# A minibinder on the helical face of KhpA

The binder covers a helical surface of KhpA, an RNA-binding protein from Bacillota. The target's N-terminal helix and a helical stretch later in its chain together present a largely nonpolar patch, bordered by charged and polar side chains. The binder has 73 residues and meets this patch with two helices. All complexes described here are computer models, and the binding outcomes are predicted from them, not measured.

Target sequence: MKELLEYIAKSLVNETDAVMVTEISRGEDALLLELRVAPEDMGKVIGKQGKIAKAIRTVVKASATIEKKKVTVDIVDQ

Starting binder: SEEERRKARLREQITLAKIGIKIAIHNINLNKRAAKHQGGAERAKTKRVTALLKRTLIAAKALLKRLRVRLAQ

In silico complex, binder last:
């Protein structure tokens, strides 16, 4: 899950080296993924009215269901 | 109405799934081009991520299909 989110984010941003995903276990079958990008790239991963962020969450969650995991994706400042 | 709100939520989820599918396809295409100029461990990583993207694409298409069935109900 972490590598998938990293790769999707890198395809959307200018500063690919600033992309960082932190994976946090929230229990037996729950994960939190925190995505950090350069401040200049925040708009690219959030998108108009948050639509890109919502789409990223949708496809990552769909992929996680195959592995029977509940995944939350959070796009964090700094 | 509740029915209109239900359909609106489903249409939004369908739109989001379509965008996610486009993102996955775009990444698969970028990786195919990148792999042509890579060797060794770098190419192997690019191929592994491409396989993950293809699995994600299948899952997103399955979700889209289920959402369309629900919208029709």

## The nonpolar patch and its acidic border

Trial 1 changes binder Leu16 to Ala and Ala24 to Leu, both on the first helix. Against the starting design, the variant is predicted to bind far tighter. Position 16 keeps its contact with target Lys54 but gives up Ala55, while position 24, previously without a steady partner, now reaches target Val59. On the binder's second helix, Leu53 leaves target Leu4 and Thr56 loses its hydrogen bond to target Ser63. Covering a valine with leucine is a plausible source of the gain, though neither mutation is tested alone. Both are carried forward.

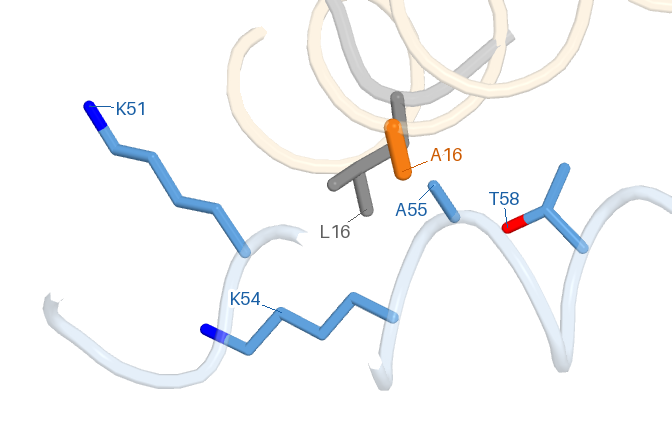
Binder Leu16 to Ala near target Lys51, Lys54, Ala55 and Thr58, with the old side chain gray, the new one orange and target residues blue. Dashes in these pictures mark polar contacts in a single prediction; only those that persist from model to model count as bonds in the text.

In trial 2, if you change Thr46 to Ile on the binder's second helix, predicted binding stays about level with the best design so far. Either side chain only grazes target Tyr7, so the more hydrophobic isoleucine seems to find little to bury. Thr46 stays.

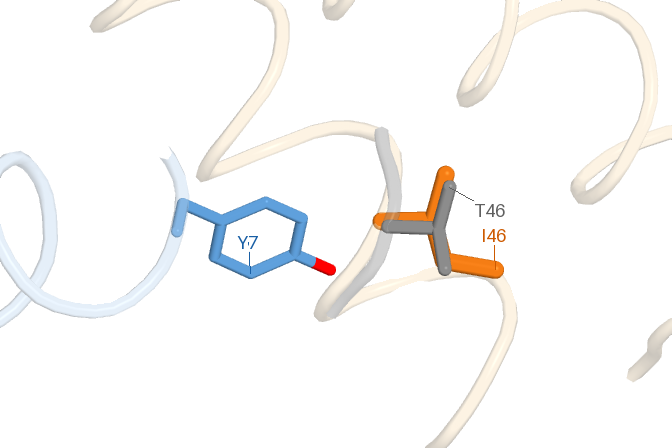
Binder Thr46 to Ile beside target Tyr7.

Trial 3, Lys45 to Met on the same helix, takes predicted binding down. The lysine lightly touches target Glu3, whereas methionine has no lasting contact. Packing shifts elsewhere too, with binder Ile23 losing target Ile8 and binder Leu52 gaining Glu3. A positive charge near the glutamate probably helps even without close packing, and Lys45 is retained.

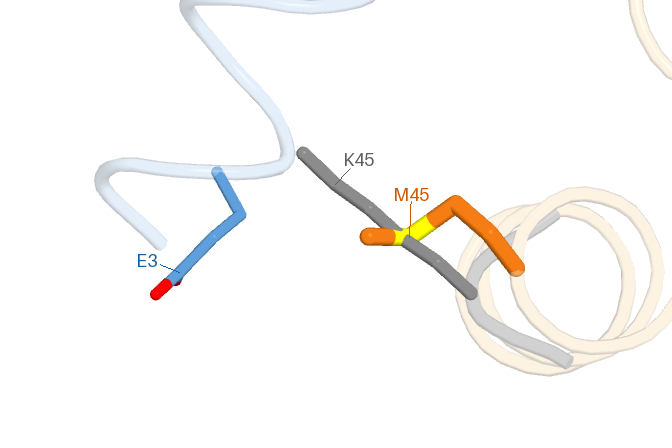
Binder Lys45 to Met beside target Glu3.

The outcome of trial 4, Ala60 to Val on the binder's second helix, is a predicted gain in binding. Alanine only brushes target Ala62, while valine rests against target Val59. Binder Asn27 also picks up target Ile8, although binder Ala59 loses target Ala62. A slightly larger nonpolar group appears to fill the space better, and Val60 joins the best design so far.

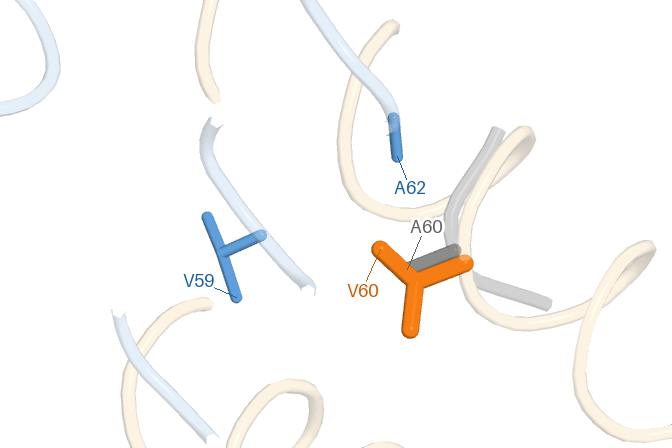
Binder Ala60 to Val near target Val59 and Ala62.

## Along the target's N-terminal helix

Trial 5 changes binder Val49 to Glu, and the variant is predicted to bind far more weakly than the best design so far. From the second helix, valine lies against target Glu3 and Tyr7. Glutamate still touches the tyrosine but brings its negative charge close to Glu3, making repulsion the likely cause. Val49 stays.

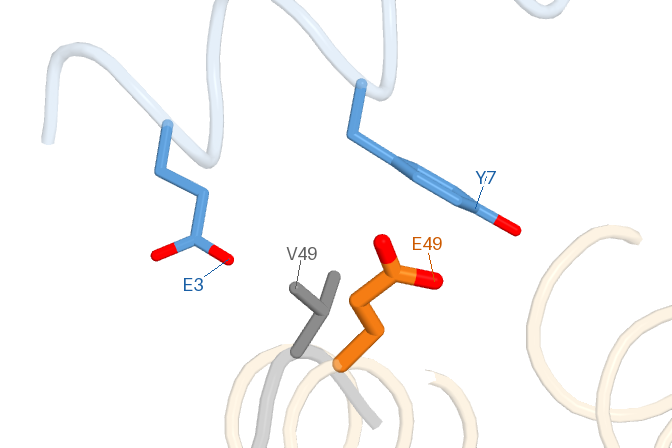
Binder Val49 to Glu near target Glu3 and Tyr7.

When trial 6 changes Leu30 to Met on the binder's first helix, modelled binding stays put. Leucine only skims target Ser11 in this design, and methionine makes no steady contact, so there seems to be little at stake in the exchange. Leu30 is kept.

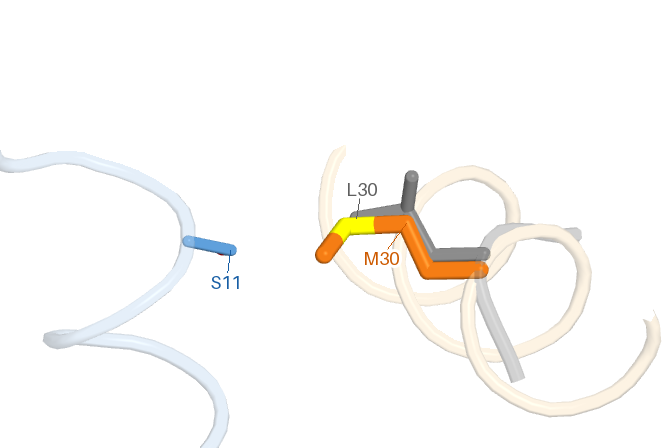
Binder Leu30 to Met beside target Ser11.

## Around target Val59 and Ser63

Trial 7, Thr56 to His on the binder's second helix, sends predicted binding sharply down. Threonine sits against target Val59 and Ser63. Histidine leaves that valine, reaches target Met1 and Leu4, and hydrogen bonds to Ser63. Contacts rearrange farther away as well, with binder Asn31 losing target Tyr7 and binder Val49 losing target Glu3. The bulky polar ring may shift how the helices sit, at a cost the new hydrogen bond cannot repay. Thr56 stays.

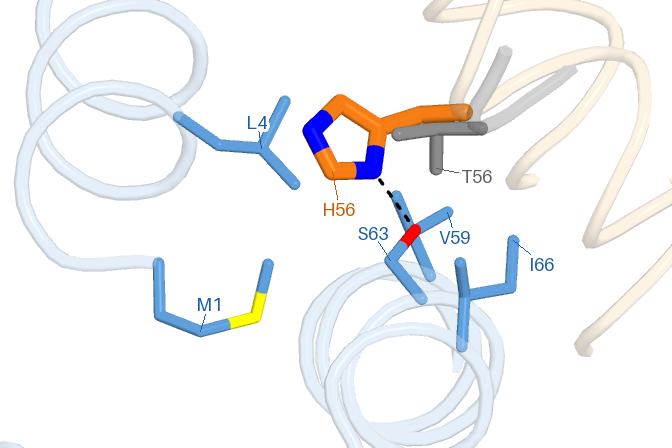
Binder Thr56 to His among target Met1, Leu4, Val59, Ser63 and Ile66.

Trial 8 pairs binder Leu24 to Phe with Thr56 to Ile, and the result is a large predicted loss of binding. Both original residues touch target Val59, from different binder helices. The variant cannot be placed reliably on the target, so its contacts are unknown. Crowding around the valine is one possibility, but either mutation could be responsible, and neither is kept.

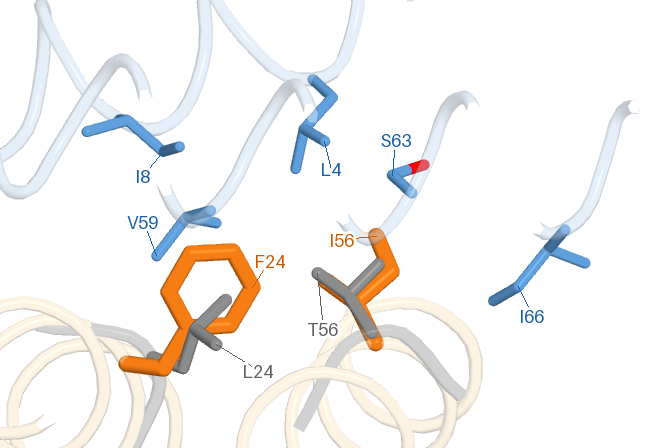
Binder Thr56 to Ile and Leu24 to Phe, with target Leu4, Ile8, Val59, Ser63 and Ile66.

## The ends of the site, at target Tyr7 and Ile66

Trial 9 changes Asn31 to Tyr on the binder's first helix and Ala59 to Val on its second. The variant is predicted to bind tighter than the best design so far. Asn31 already touches and hydrogen bonds to target Tyr7; the new tyrosine also lies against that residue and bonds to its backbone. Binder Val59 keeps the alanine's contact with target Ile66 and adds Ala62.

Binder Leu30 now settles against target Ser11 and binder Lys45 against target Glu3 and Tyr7, while binder Val49 loses Glu3 and binder Val60 eases away from target Val59. The larger side chains may cover both ends of the site more fully, although their shares of the gain cannot be separated. Both are carried forward.

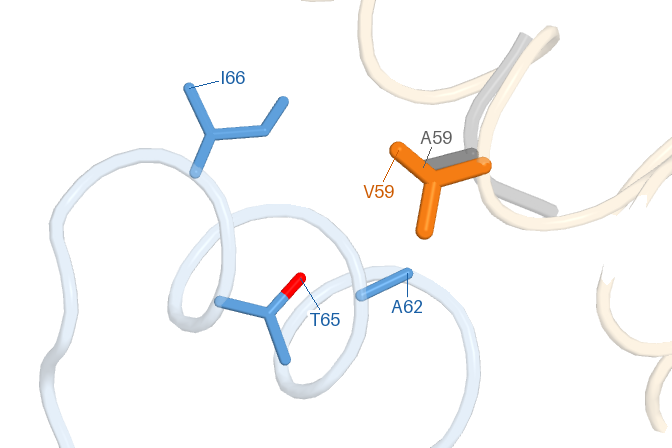
Binder Ala59 to Val near target Ala62, Thr65 and Ile66.

If you then change binder Tyr31 to Trp, as in trial 10, computed binding hardly moves. Tryptophan preserves the packing and backbone hydrogen bond with target Tyr7 and extends to target Lys10. Either aromatic ring seems to serve, with no evident benefit from the longer reach. Tyr31 stays.

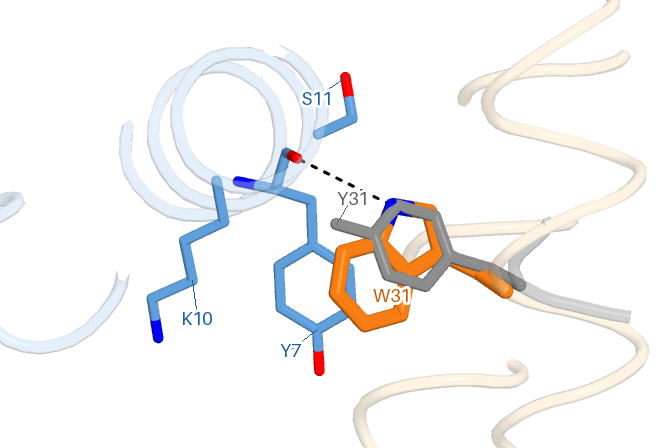
Binder Tyr31 to Trp near target Tyr7, Lys10 and Ser11.

Trial 11 puts Leu30 to Ser and Val49 to Ile on the binder, and predicted binding falls far below the best design so far. Serine loses the leucine's contact with target Ser11, while isoleucine touches target Tyr7 as valine does. Binder Thr46, which by now packs against and hydrogen bonds to Tyr7, loses both interactions, and binder Lys45 stops packing against target Glu3. Lost nonpolar cover at position 30 or extra bulk at 49 could explain the drop. Neither mutation is kept.

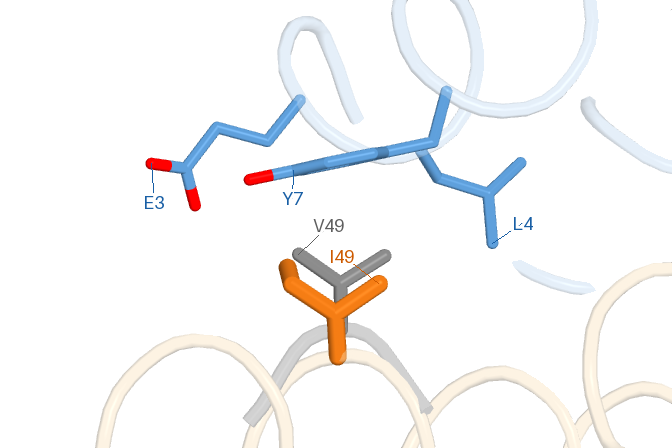
Binder Val49 to Ile near target Glu3, Leu4 and Tyr7.

## Facing target Ala55 through Ala62

The outcome of trial 12, binder Val60 to Trp, is a large loss of predicted binding. In the best design so far, this valine only lightly touches target Val59 and Ala62. The tryptophan variant has no dependable bound arrangement from which to read contacts. Taken with the gain from alanine to valine, this suggests room for a small branched side chain but not a large ring system. Binder Val60 stays.

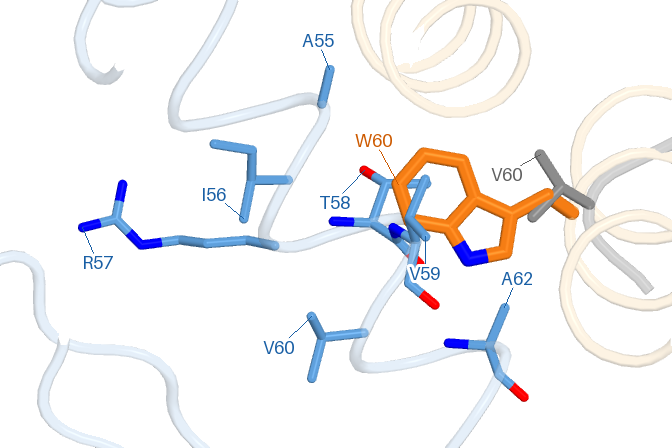
Binder Val60 to Trp, overlaid on the earlier design's pose, near target Ala55, Thr58, Val59 and Ala62.

Trial 13 changes Arg9 to Glu and Gly20 to Ala on the binder's first helix. The variant and the best design so far are expected to bind about the same. Position 9 has no steady target partner with either charge. Alanine turns the glycine's glancing approach into packing against target Ala55 and Thr58, but binder Ile23 loses target Ile8. These effects may cancel, and neither mutation is carried forward.

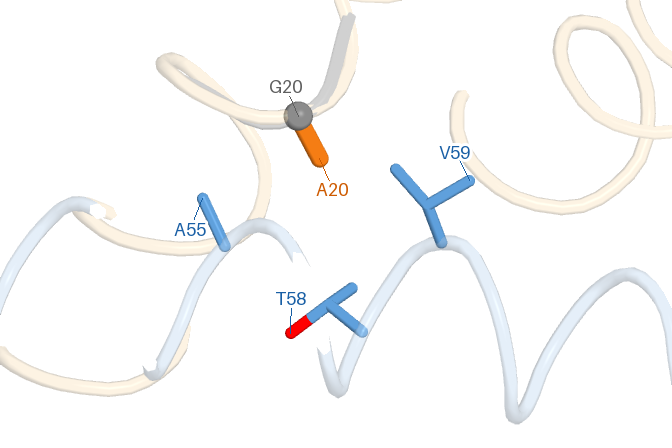
Binder Gly20 to Ala near target Ala55, Thr58 and Val59.

## Around target Ile8 and Ser11

If you change Asn27 to Trp on the binder's first helix, as in trial 14, predicted binding goes steeply down. Asparagine fits against target Ile8 and hydrogen bonds to Ser11. Tryptophan keeps a bond to Ser11 but trades Ile8 for packing on Tyr7 and Ser11. Binder Tyr31 loses its bond to the target backbone, and binder Leu30 loses Ser11, suggesting that the large ring displaces its neighbours. Asn27 stays.

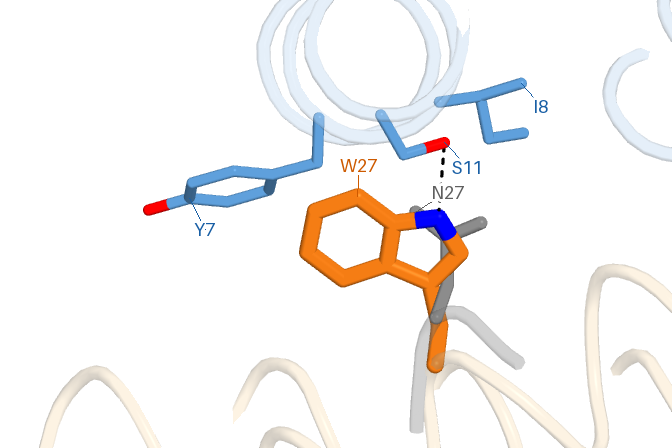
Binder Asn27 to Trp near target Tyr7, Ile8 and Ser11.

Trial 15, Asn27 to Ala with Leu53 to Met on the binder, leaves predicted binding flat. Alanine gives up the hydrogen bond to target Ser11 and the contact with Ile8, but binder His26 gains a bond to the Ser11 backbone. On the second helix, methionine keeps target Leu4 and exchanges Ile8 for Tyr7. The asparagine's bond thus looks replaceable, at least in this pairing. Neither mutation is adopted.

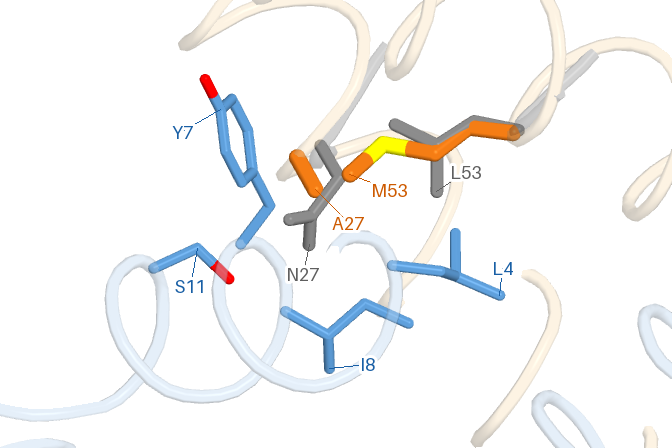
Binder Leu53 to Met and Asn27 to Ala, with target Leu4, Tyr7, Ile8 and Ser11.

Trial 16 combines binder Asn27 to Tyr and Tyr31 to Ile, and the outcome is a large predicted loss of binding. Tyr27 lies against target Tyr7 in place of the asparagine's contacts with Ile8 and Ser11, and Ile31 holds neither the packing nor the backbone bond at Tyr7. Binder Leu30 and Lys45 also lose packing. The result fits a size limit at position 27, though removing the ring at 31 may contribute. Both mutations are set aside.

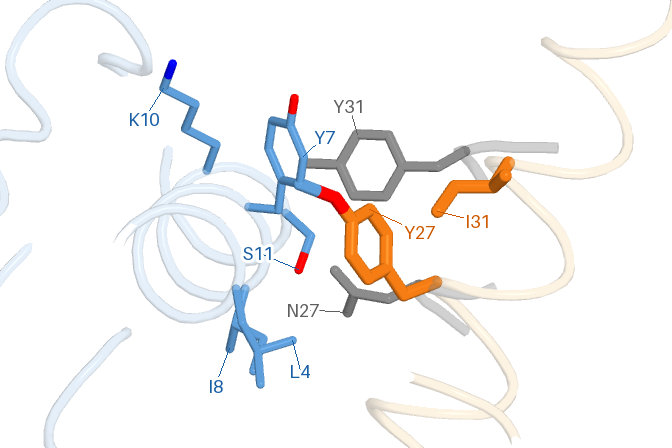
Binder Asn27 to Tyr and Tyr31 to Ile, with target Leu4, Tyr7, Ile8, Lys10 and Ser11.

## The whole interface

The best design overall is the one from trial 9, carrying Leu16 to Ala, Ala24 to Leu, Asn31 to Tyr, Ala59 to Val and Ala60 to Val. It is predicted to bind far better than the starting design, and its interface is modelled with confidence.

Final binder: SEEERRKARLREQITAAKIGIKILIHNINLYKRAAKHQGGAERAKTKRVTALLKRTLIVVKALLKRLRVRLAQ

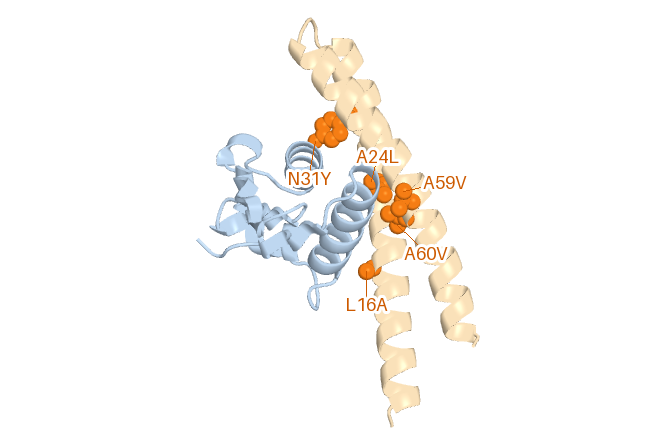
The final complex, with the target pale blue, the binder pale orange and side chains that differ from the start as orange spheres.

The predictions favor moderately sized aliphatic side chains over the target's nonpolar patch: binder Leu24 on target Val59, accompanied by a small Ala16, and valines at binder positions 59 and 60 near target Ala62, with a compact Thr56 alongside. Against the target's N-terminal helix, they favor tyrosine or tryptophan at binder position 31 and valine at 49 to meet target Tyr7, a small residue at 27, and a nonpolar one at 53. At the borders, the modelled charges are complementary, with binder Lys45 and Arg48 pairing with target Glu3 and binder Glu12 with target Lys54.

The predictions disfavor a negative charge at binder position 49, removal of the lysine at 45, and bulky rings at 27, 56 or 60. They also disfavor Phe24 with Ile56, and Ser30 with Ile49, each tested only as a pair. Added size appears to pay off where it fills available space without unseating the packing around it.